Antibody Fv variants against ribosomal protein bS20

A lone tryptophan, at the start of a helix rich in arginine and lysine, marks the site on the target, the bacterial small ribosomal subunit protein bS20. All structures and binding outcomes here are predicted by computation, and none is measured in an assay.

Target sequence: MAIHKSAGKRMRQNETRRLRNRHVKTSIKTMVKKVREAAQEKNEAKAKEVLARVIPLVDKAASQGVIHWRNRSRKISRLTKLVNAMGAKN

Starting Fv: VH: QVQLVQSGAEVKKPGASVKVSCKGSGYTFTDAAIHWVRQAPGQRLEWIGEIYVIIRPAKYNQKFKGRVTLTVDISASTAYMELSSLRSEDTAVYYCARDDLEADDIYALDIWGQGTLVTVSS VL: DVVMTQSPLSLPVTPGEPASISCRSSQSLLFSDGNTYLNWYLQKPGQSPQLLIYGASNRFSGVPDRFSGSGSGTDFTLKISRVEAEDVGVYYCMQFYQPPVTFGQGTKVEIK

The predicted pose of the binder on its target:
């Protein structure tokens, strides 16, 4: 039960990081869903607007180490392709 | 058959610029990022940067930031690397390489161009 | 930057014999997603690099099963169970864990 002083600090920092990471991941998941929903509704203007908001969130998550920088690349690429395909059809 | 075909060898003087092209075929060009890597004689491979075919801006190795520009022409399925203010130490073989963003669980540069020798000499 | 260190730098081999190449990273390449971002490449004389192993241990499509990768964290090994003449060239480990992407010094494998 007695935790070494440096081990206790490390545990508290890990818990704070875990909570932040979960919030960041949830925010990204929510915004990705909004982009996909706008695409399903065929609302190109909304899809572009939401995509523009998603990109900085995903970039920040990668810089914070919440998601891998290659996973960021895949998420952004897949969403961008989805939105761009709407424009070609219009 | 997936391939990347690069432009031919270049000879440049110090202070000039060079632009190397990399044409992708056999796959959907927008499904991947293009990375650029160089290899000076007798030295290890050195990453220059990457460009997401759809997403801009490019990402650069800090060593080259300010001298390198990565661009893409989607309609031509071609990526470009431009390196400016050339020095003799920029003499190297320059490679483009594919990072397939649609591949499940494969995080690698899976297909490489044939390389482009750039020689910088007075 | 993640420093990648290979050993040996030169590896003369007899055909049919096994070969083993070490790679060490200056930090763990295991990310919280469960993936290990370590790849192996072969650059045959006069050719561009070709992918052999991704994720430390997975053979890329078309790579003969005499090639295998192992290791985790910071210590990795590429093994060739029976070296063939076509296996000569320079082998590189590469980390895709974080930018800038970095490579080892290379291990030159040649027939003695």
């Amino acid at each position: 039960m007695a935790i070494h002083k440096s081990a206790g600090k490390r545990m508290r920092q890990n818990e704070t990081r875990r909570l932040r990471n979960r919030h960041v991941k949830t925010s990204i998941k929510t915004m990705v869903k909004k982009v996909r929903e706008a695409a399903q509704e065929k609302n190109e203007a909304k899809a572009k607007e939401v995509l523009a908001r998603v990109i900085p969130l995903v970039d920040k998550a990668a810089s914070q180490g919440v998601i891998h920088w290659r996973n960021r690349s895949r998420k952004i690429s897949r969403l961008t392709k989805l939105v761009n395909a709407m424009g070609a059809k219009n | 058959q997936v391939q990347l075909v690069q432009s031919g060898a270049e000879v440049k003087k110090p202070g000039a610029s060079v632009k190397v092209s990399c044409k992708g075929s056999g796959y959907t060009f927008t499904d991947a990022a293009i990375h650029w890597v160089r290899q000076a004689p007798g030295q290890r491979l050195e990453w220059i940067g990457e460009i997401y075919v759809i997403i801009r801006p490019a990402k650069y190795n800090q060593k080259f930031k300010g001298r390198v520009t990565l661009t893409v022409d989607i309609s031509a399925s071609t990526a470009y690397m431009e390196l400016s203010s050339l020095r003799s130490e920029d003499t190297a073989v320059y490679y483009c390489a594919r990072d397939d963003l649609e591949a499940d669980d494969i995080y690698a540069l899976d297909i490489w161009g044939q390389g482009t020798l750039v020689t910088v000499s007075s | 930057d993640v420093v990648m260190t290979q050993s040996p730098l030169s590896l003369p081999v007899t055909p049919g014999e096994p070969a083993s190449i070490s790679c060490r990273s200056s930090q763990s390449l295991l990310f919280s997603d469960g993936n290990t971002y370590l790849n192996w490449y072969l650059q045959k004389p006069g050719q561009s690099p070709q992918l052999l192993i991704y994720g430390a241990s997975n053979r890329f499509s078309g790579v003969p099963d005499r090639f295998s990768g192992s290791g985790s964290g910071t210590d990795f090994t590429l093994k060739i169970s029976r070296v063939e003449a076509e296996d000569v060239g320079v082998y590189y480990c590469m980390q895709f864990y974080q930018p800038p992407v970095t490579f080892g010094q290379g291990t030159k494998v040649e027939i003695k």

Numbering is sequential along each chain. Binder residues carry VH or VL, and residues without a prefix belong to the target. Each step modifies the parent sequence, the best design up to that point.

Step 1. VH aspartate 99 to glutamate is predicted to be strongly favorable for binding. In CDR-H3, the aspartate forms a salt bridge with Arg70 alone. Glutamate lies against Arg70 and pairs with both Arg70 and Arg74, probably because its extra methylene extends the carboxylate's reach. Nearby, VH Glu102 and VH Asp104 engage Arg78, and VH Tyr107 gains a hydrogen bond to Asn71. This variant becomes the parent sequence.

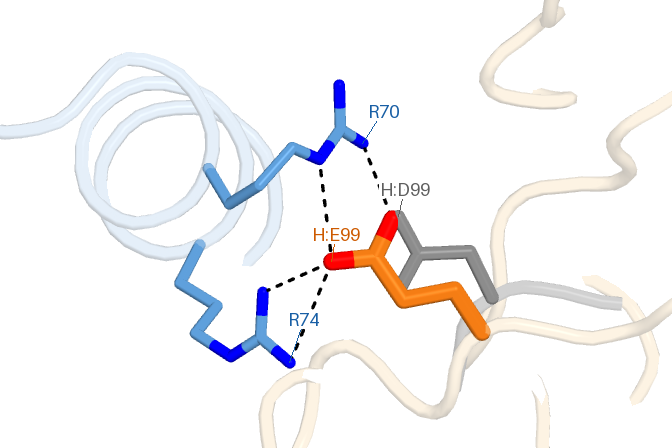
VH aspartate 99 to glutamate beside Arg70 and Arg74, with the old side chain gray, the new one orange and target residues blue. Throughout, dashed lines are the polar contacts of just the one model drawn; a bond that most other predictions lack is treated as absent in the text.

Step 2. My guess from the prediction is that VL phenylalanine 96 to glutamine weakens binding. The CDR-L3 ring rests against Trp69 and Arg70. Glutamine still meets Arg70 but gives up the Trp69 packing and a backbone hydrogen bond to His68. A flexible amide seems a poorer partner for the indole than an aromatic ring. The parent sequence stays.

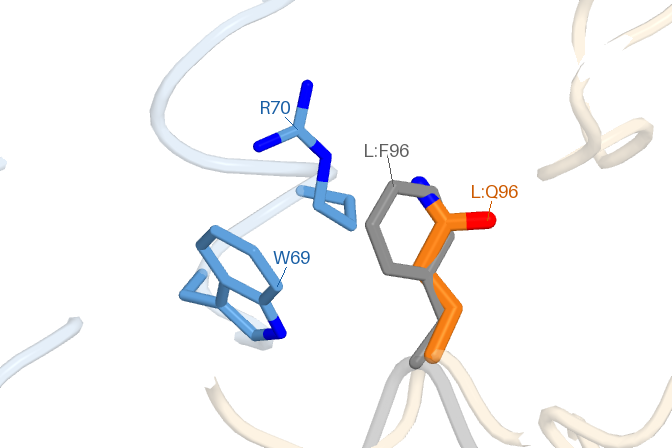
VL phenylalanine 96 to glutamine, with Trp69 and Arg70.

Step 3. It would seem that VH histidine 35 to tryptophan, VH glutamate 50 to aspartate, VH isoleucine 55 to tyrosine and VL phenylalanine 31 to asparagine leave predicted affinity lower. VH Trp35 adds packing against Trp69 and Arg70, VH Asp50 keeps the Arg70 salt bridge, and VH Tyr55 trades Thr80 for the target's own Ile55. VL Asn31 reaches only His68, where phenylalanine covers Gly65 through His68, and VL Phe96 stops packing against Trp69. Lost aromatic cover may outweigh the gains, and the set is dropped.

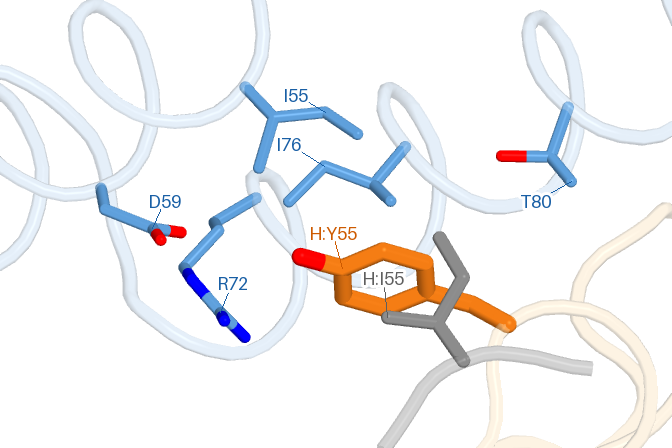
VH isoleucine 55 to tyrosine, with the target's Ile55, Ile76 and Thr80.

Step 4. With VH isoleucine 54 to tyrosine, VH aspartate 100 to tyrosine, VH glutamate 102 to tryptophan and VH tyrosine 107 to alanine applied, modelled binding is greatly reduced. VH Tyr54 and VH Trp102 find hydrogen bonds to Asn84 and Ser77, respectively. However, CDR-H3 loses salt bridges to Arg74, Arg78 and Lys81, along with backbone bonds and ring packing at Arg74. The new rings apparently cannot replace that hold on a basic helix. None is kept.

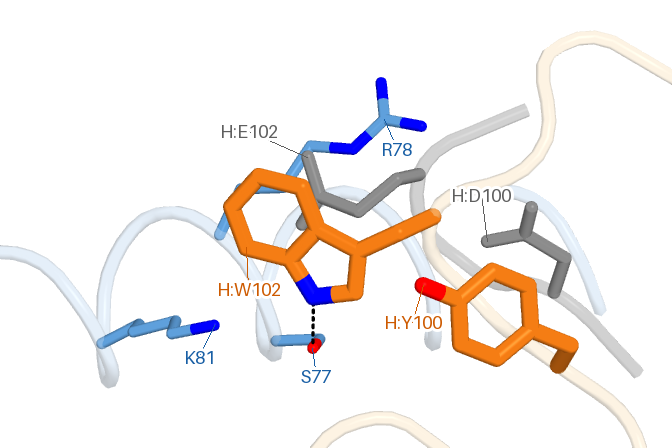
VH glutamate 102 to tryptophan and VH aspartate 100 to tyrosine, with Ser77, Arg78 and Lys81.

Step 5. The predicted binding change for VH tyrosine 52 to histidine with VH alanine 103 to serine is an increase. Histidine preserves the tyrosine's packing and hydrogen bond at Ser77, while VH Ser103 makes backbone hydrogen bonds to Arg78 as well as Arg74. VH Glu50 and VH Ile55 also gain packing, suggesting a closer fit along the helix, though the credit cannot be divided. Both substitutions enter the parent sequence.

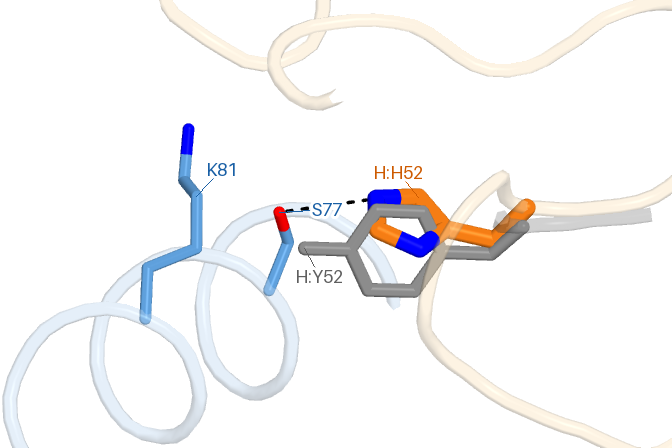
VH tyrosine 52 to histidine, with Ser77 and Lys81.

Step 6. VH lysine 59 to arginine, VH leucine 101 to arginine, VH glutamate 102 to aspartate and VL tyrosine 97 to phenylalanine have an unfavorable computed effect on binding. VH Arg59 and VL Phe97 retain the earlier contacts. VH Arg101 loses the leucine's packing against Ser73 and Arg74, and VH Asp102 lets go of Arg78 and Lys81. An added positive charge and a shortened acid plausibly both suit this basic surface poorly. The parent sequence is unchanged.

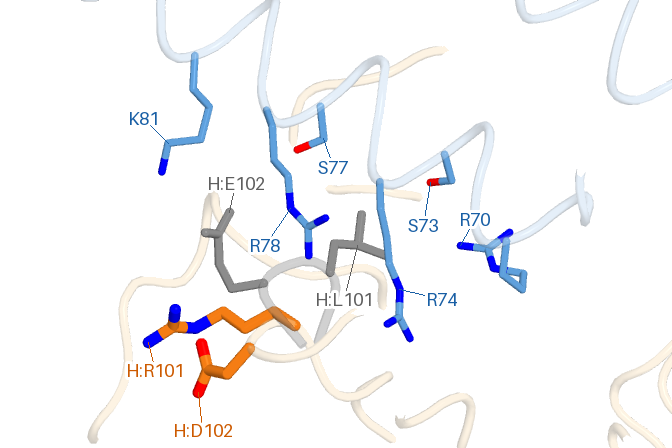
VH leucine 101 to arginine and VH glutamate 102 to aspartate, with Ser73, Arg74, Arg78 and Lys81.

Step 7. My reading of the model is that VH histidine 52 to isoleucine, VH glutamate 99 to aspartate, VH leucine 109 to phenylalanine and VL tyrosine 97 to aspartate together weaken binding. VH Ile52 exchanges the Ser77 hydrogen bond for packing at Ser73, VL Asp97 lacks the backbone bond to Trp69, and VH Phe109 makes no lasting contact. VH Asp99 misses Arg74, while VH Glu50 shifts from Arg70 to Arg72. The thinner pairing with Arg70 and Arg74 is a likely cost, and the variant is set aside.

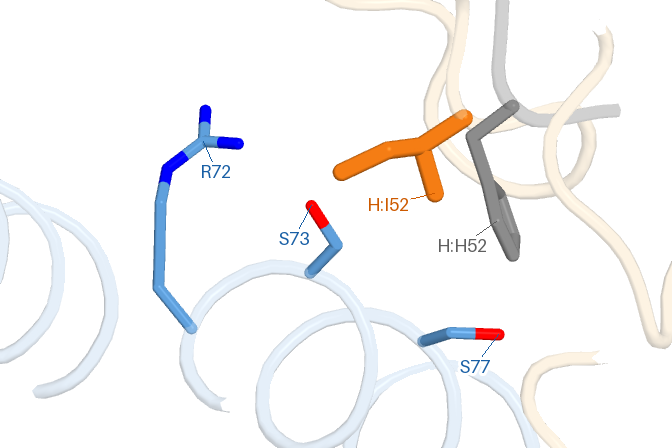
VH histidine 52 to isoleucine, with Arg72, Ser73 and Ser77.

Step 8. VL aspartate 33 to proline and VL valine 101 to isoleucine would seem to leave predicted affinity much lower. The aspartate only grazes His68, but the valine sits against Trp69. Isoleucine loses that contact, as does the framework residue VH Trp47. The pocket may have no room for another carbon, although proline could also distort CDR-L1. Neither is kept.

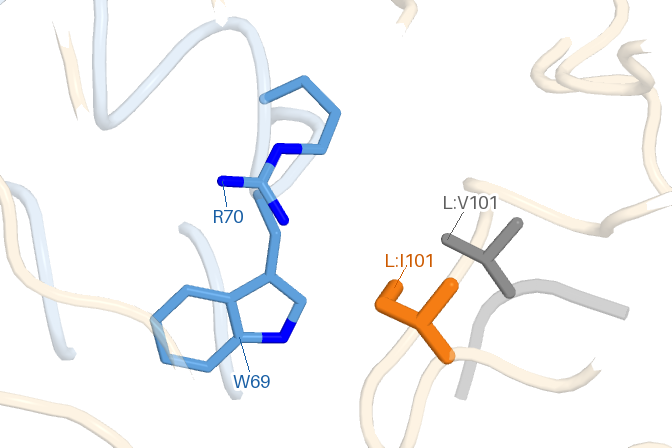
VL valine 101 to isoleucine, with Trp69 and Arg70.

Step 9. With VH aspartate 100 to asparagine applied, binding is expected to be maintained. Both residues make a backbone hydrogen bond to Arg74, so the side chain's charge appears dispensable here. The parent sequence retains aspartate.

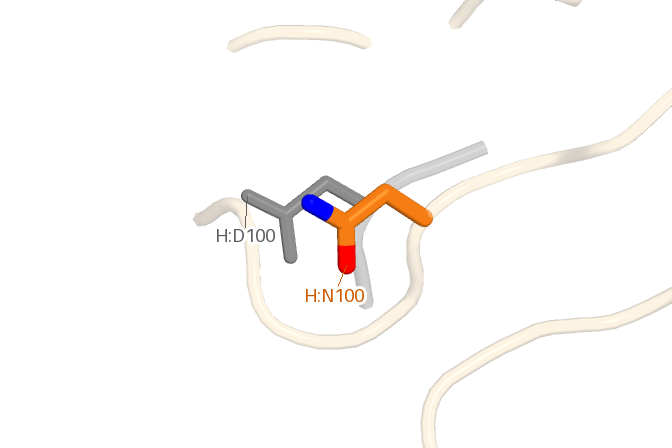
VH aspartate 100 to asparagine, with no target residue near enough to draw.

Step 10. For VH leucine 101 to tyrosine, VL phenylalanine 31 to proline, VL serine 32 to aspartate and VL tyrosine 37 to asparagine, the computed change in binding is a large decrease. VH Tyr101 adds a hydrogen bond to Arg70, and VL Asp32 remains marginal. VL Pro31 abandons the Gly65 to His68 loop, VL Asn37 swaps His68 packing for a hydrogen bond, and VH Trp47 leaves Trp69. The polar gains probably cannot repay the loss of two CDR-L1 rings. The parent sequence stands.

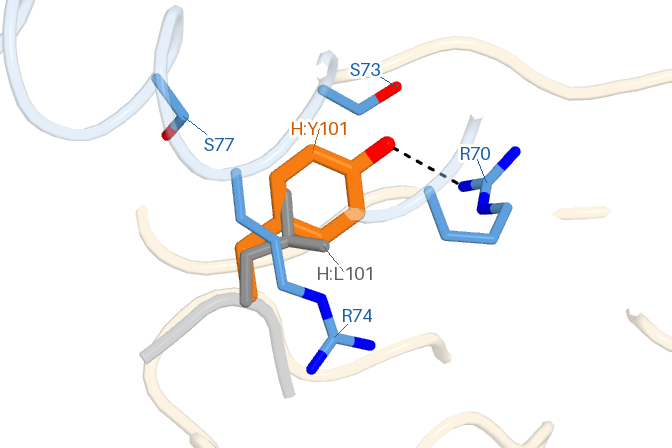
VH leucine 101 to tyrosine, with Arg70, Ser73, Arg74 and Ser77.

Step 11. VL serine 32 to threonine with VL tyrosine 97 to phenylalanine is predicted to be neutral for binding. Threonine, like serine, only brushes the target loop. Phenylalanine keeps the backbone hydrogen bonds to His68 and Trp69, which need no tyrosine hydroxyl. Neither is carried forward.

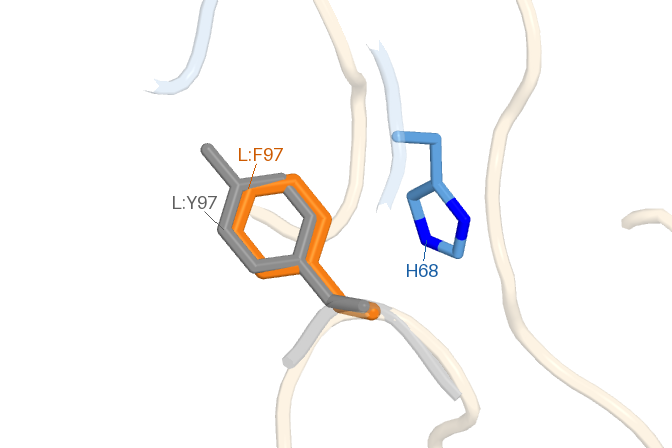
VL tyrosine 97 to phenylalanine, with His68.

Step 12. My guess, going by the computation, is that VH glutamate 99 to aspartate weakens binding. The shorter acid holds Arg70 but loses Arg74. VH Glu50 also releases Arg70, and VH Trp47 parts from Trp69. This isolated reversal of step 1 supports the idea that reach matters even when charge is the same. Glutamate stays.

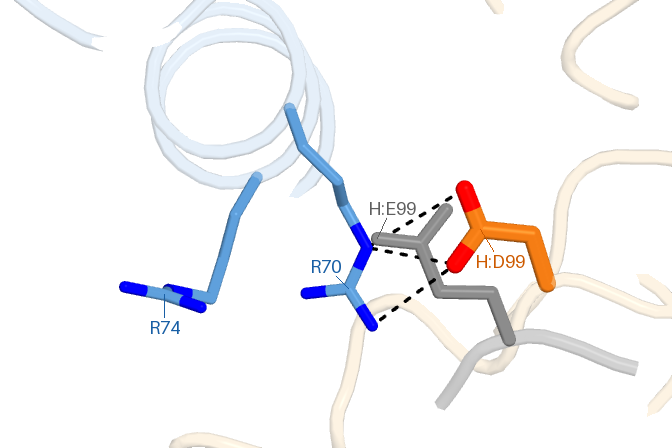
VH glutamate 99 to aspartate, with Arg70 and Arg74.

Step 13. It would seem that VH lysine 59 to asparagine and VH aspartate 104 to threonine leave modelled affinity about where it was. The first gives up packing against Trp69 and the second a salt bridge with Arg78. The contacts do not explain why this costs so little, though both target residues have other partners. The parent sequence is retained.

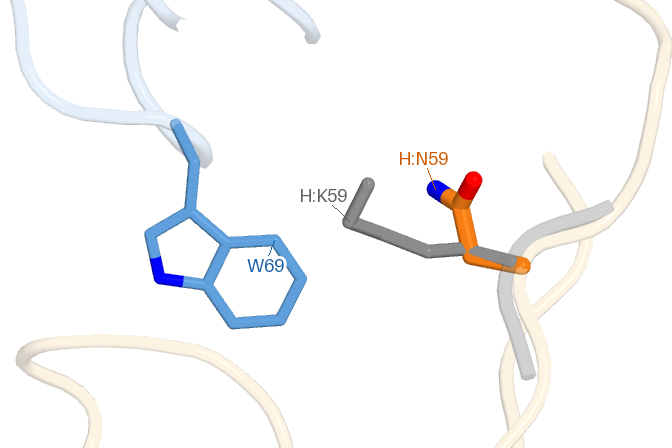
VH lysine 59 to asparagine, with Trp69.

Step 14. With VH histidine 52 to arginine and VL serine 32 to alanine applied, predicted binding is sharply reduced. Arginine loses the Ser77 hydrogen bond and settles against Ser73, bringing its charge close to Arg72. Alanine loses a faint contact with the target loop, and VL Phe31 slips off Gly65. Repulsion is the likelier cause, but it is not tested alone. Both are dropped.

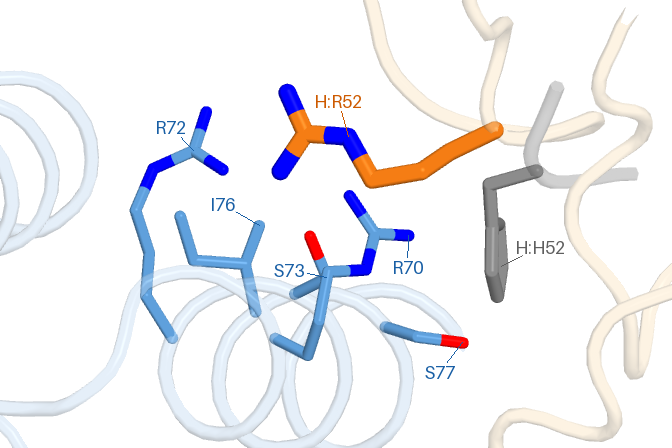
VH histidine 52 to arginine, with Arg72, Ser73 and Ser77.

Step 15. The expected binding change for VH isoleucine 55 to asparagine with VL proline 99 to isoleucine is a large decrease. Local contacts do not account for it, since asparagine adds hydrogen bonds to Thr80 and the Ile76 backbone, and VL Ile99 still touches Trp69. Elsewhere VH Trp47 loses Trp69, hinting at a disturbed tryptophan pocket. The parent sequence stays.

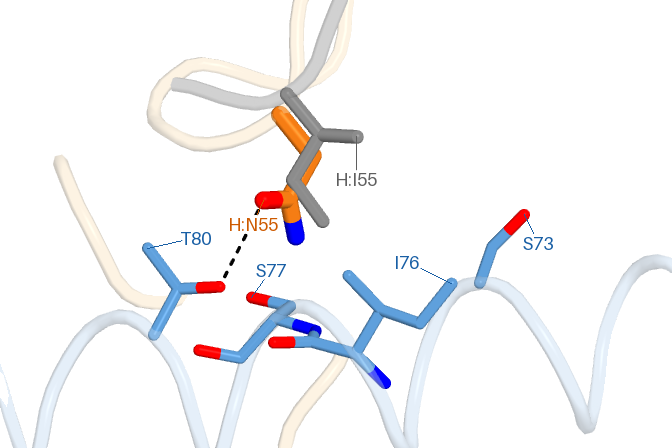
VH isoleucine 55 to asparagine, with Ile76, Ser77 and Thr80.

Step 16. VL tyrosine 37 to glutamate has a strongly unfavorable predicted effect on binding. Either side chain lies against His68, so the contacts say little about the size of the loss. The broad ring may cover the histidine better, and a partly buried carboxylate would pay for shedding water. Tyrosine is kept.

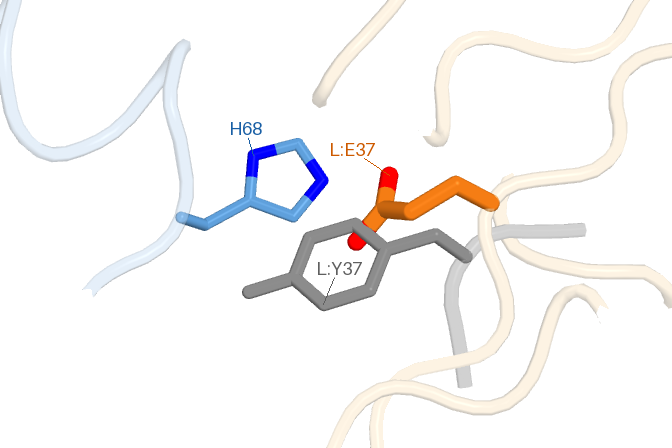
VL tyrosine 37 to glutamate, with His68.

Step 17. My reading of the prediction is that VL proline 99 to leucine weakens binding. Proline rests against Trp69, whereas leucine merely skims Arg70, and VH Trp47 again loses Trp69. Taken with step 15, this suggests that the compact, rigid proline shapes the pocket in a way branched side chains do not. Proline remains.

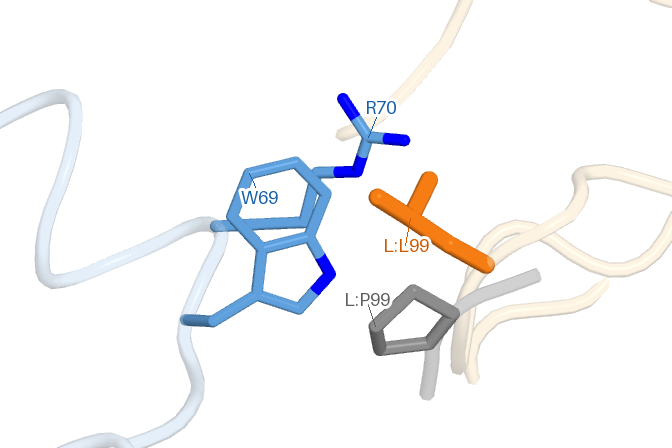
VL proline 99 to leucine, with Trp69 and Arg70.

Step 18. It would seem that VH histidine 52 to isoleucine, VH isoleucine 55 to valine, VH proline 57 to alanine and VL tyrosine 97 to aspartate leave predicted affinity higher. VH Ile52 meets Ser73 instead of Ser77, which VH Ile54 now covers. VH Val55 keeps Ile76 and trades Ser77 for Thr80, while VH Ala57 stays out of steady contact. VL Asp97 keeps both backbone bonds and adds a hydrogen bond to His68. Two of these substitutions also appear in step 7, where VH Asp99 may have masked their effect, but none is isolated. All four are carried forward.

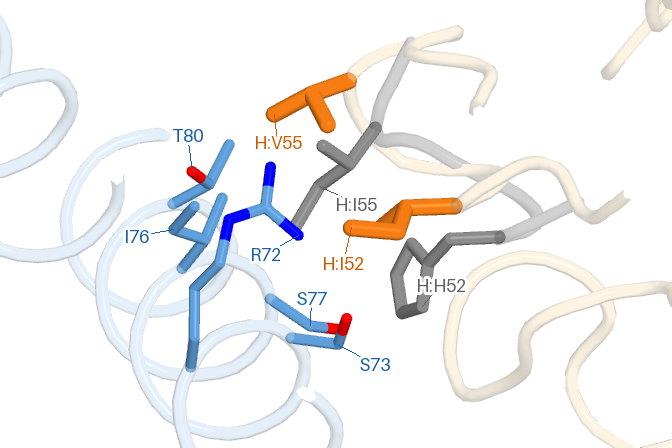
VH isoleucine 55 to valine and VH histidine 52 to isoleucine, with Ser73, Ile76, Ser77 and Thr80.

The best design overall comes from step 18. It differs from the start by VH Ile52, VH Val55, VH Ala57, VH Glu99, VH Ser103 and VL Asp97. Its interface is modelled with confidence, and it is predicted to bind far better than the starting Fv.

Final Fv: VH: QVQLVQSGAEVKKPGASVKVSCKGSGYTFTDAAIHWVRQAPGQRLEWIGEIIVIVRAAKYNQKFKGRVTLTVDISASTAYMELSSLRSEDTAVYYCAREDLESDDIYALDIWGQGTLVTVSS VL: DVVMTQSPLSLPVTPGEPASISCRSSQSLLFSDGNTYLNWYLQKPGQSPQLLIYGASNRFSGVPDRFSGSGSGTDFTLKISRVEAEDVGVYYCMQFDQPPVTFGQGTKVEIK

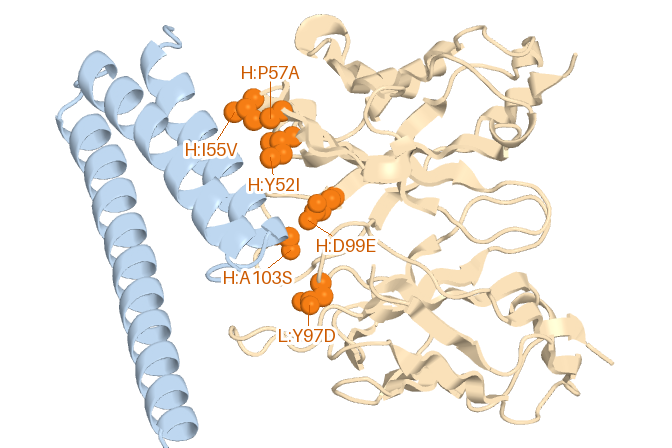
The final complex, with the target pale blue, the binder pale orange and side chains that differ from the start as orange spheres.

Along the basic helix, the predictions favor acids long enough to reach their partners. The clearest case is VH Glu99, spanning Arg70 and Arg74, supported by VH Glu50 at Arg70 and by VH Asp31 and VH Glu102 at Lys81. VH Leu101 and VH Tyr107 lie against Arg74, and aliphatic CDR-H2 residues cover the helix face from Ser73 to Thr80. Charge appears to matter less at VH positions 100 and 104.

Around His68 and Trp69, the predictions favor shape and nonpolar cover. VL Phe31 and VL Tyr37 supply rings over the loop, while VH Trp47, VL Phe96 and the compact VL Pro99 and VL Val101 enclose the tryptophan. VL position 97 works largely through backbone bonds and accepts varied side chains. The predictions argue against arginine facing the helix, bulkier residues in the tryptophan pocket, and polar replacements for the rings at VL positions 31, 37 and 96, even though an acid might look attractive against so basic a target.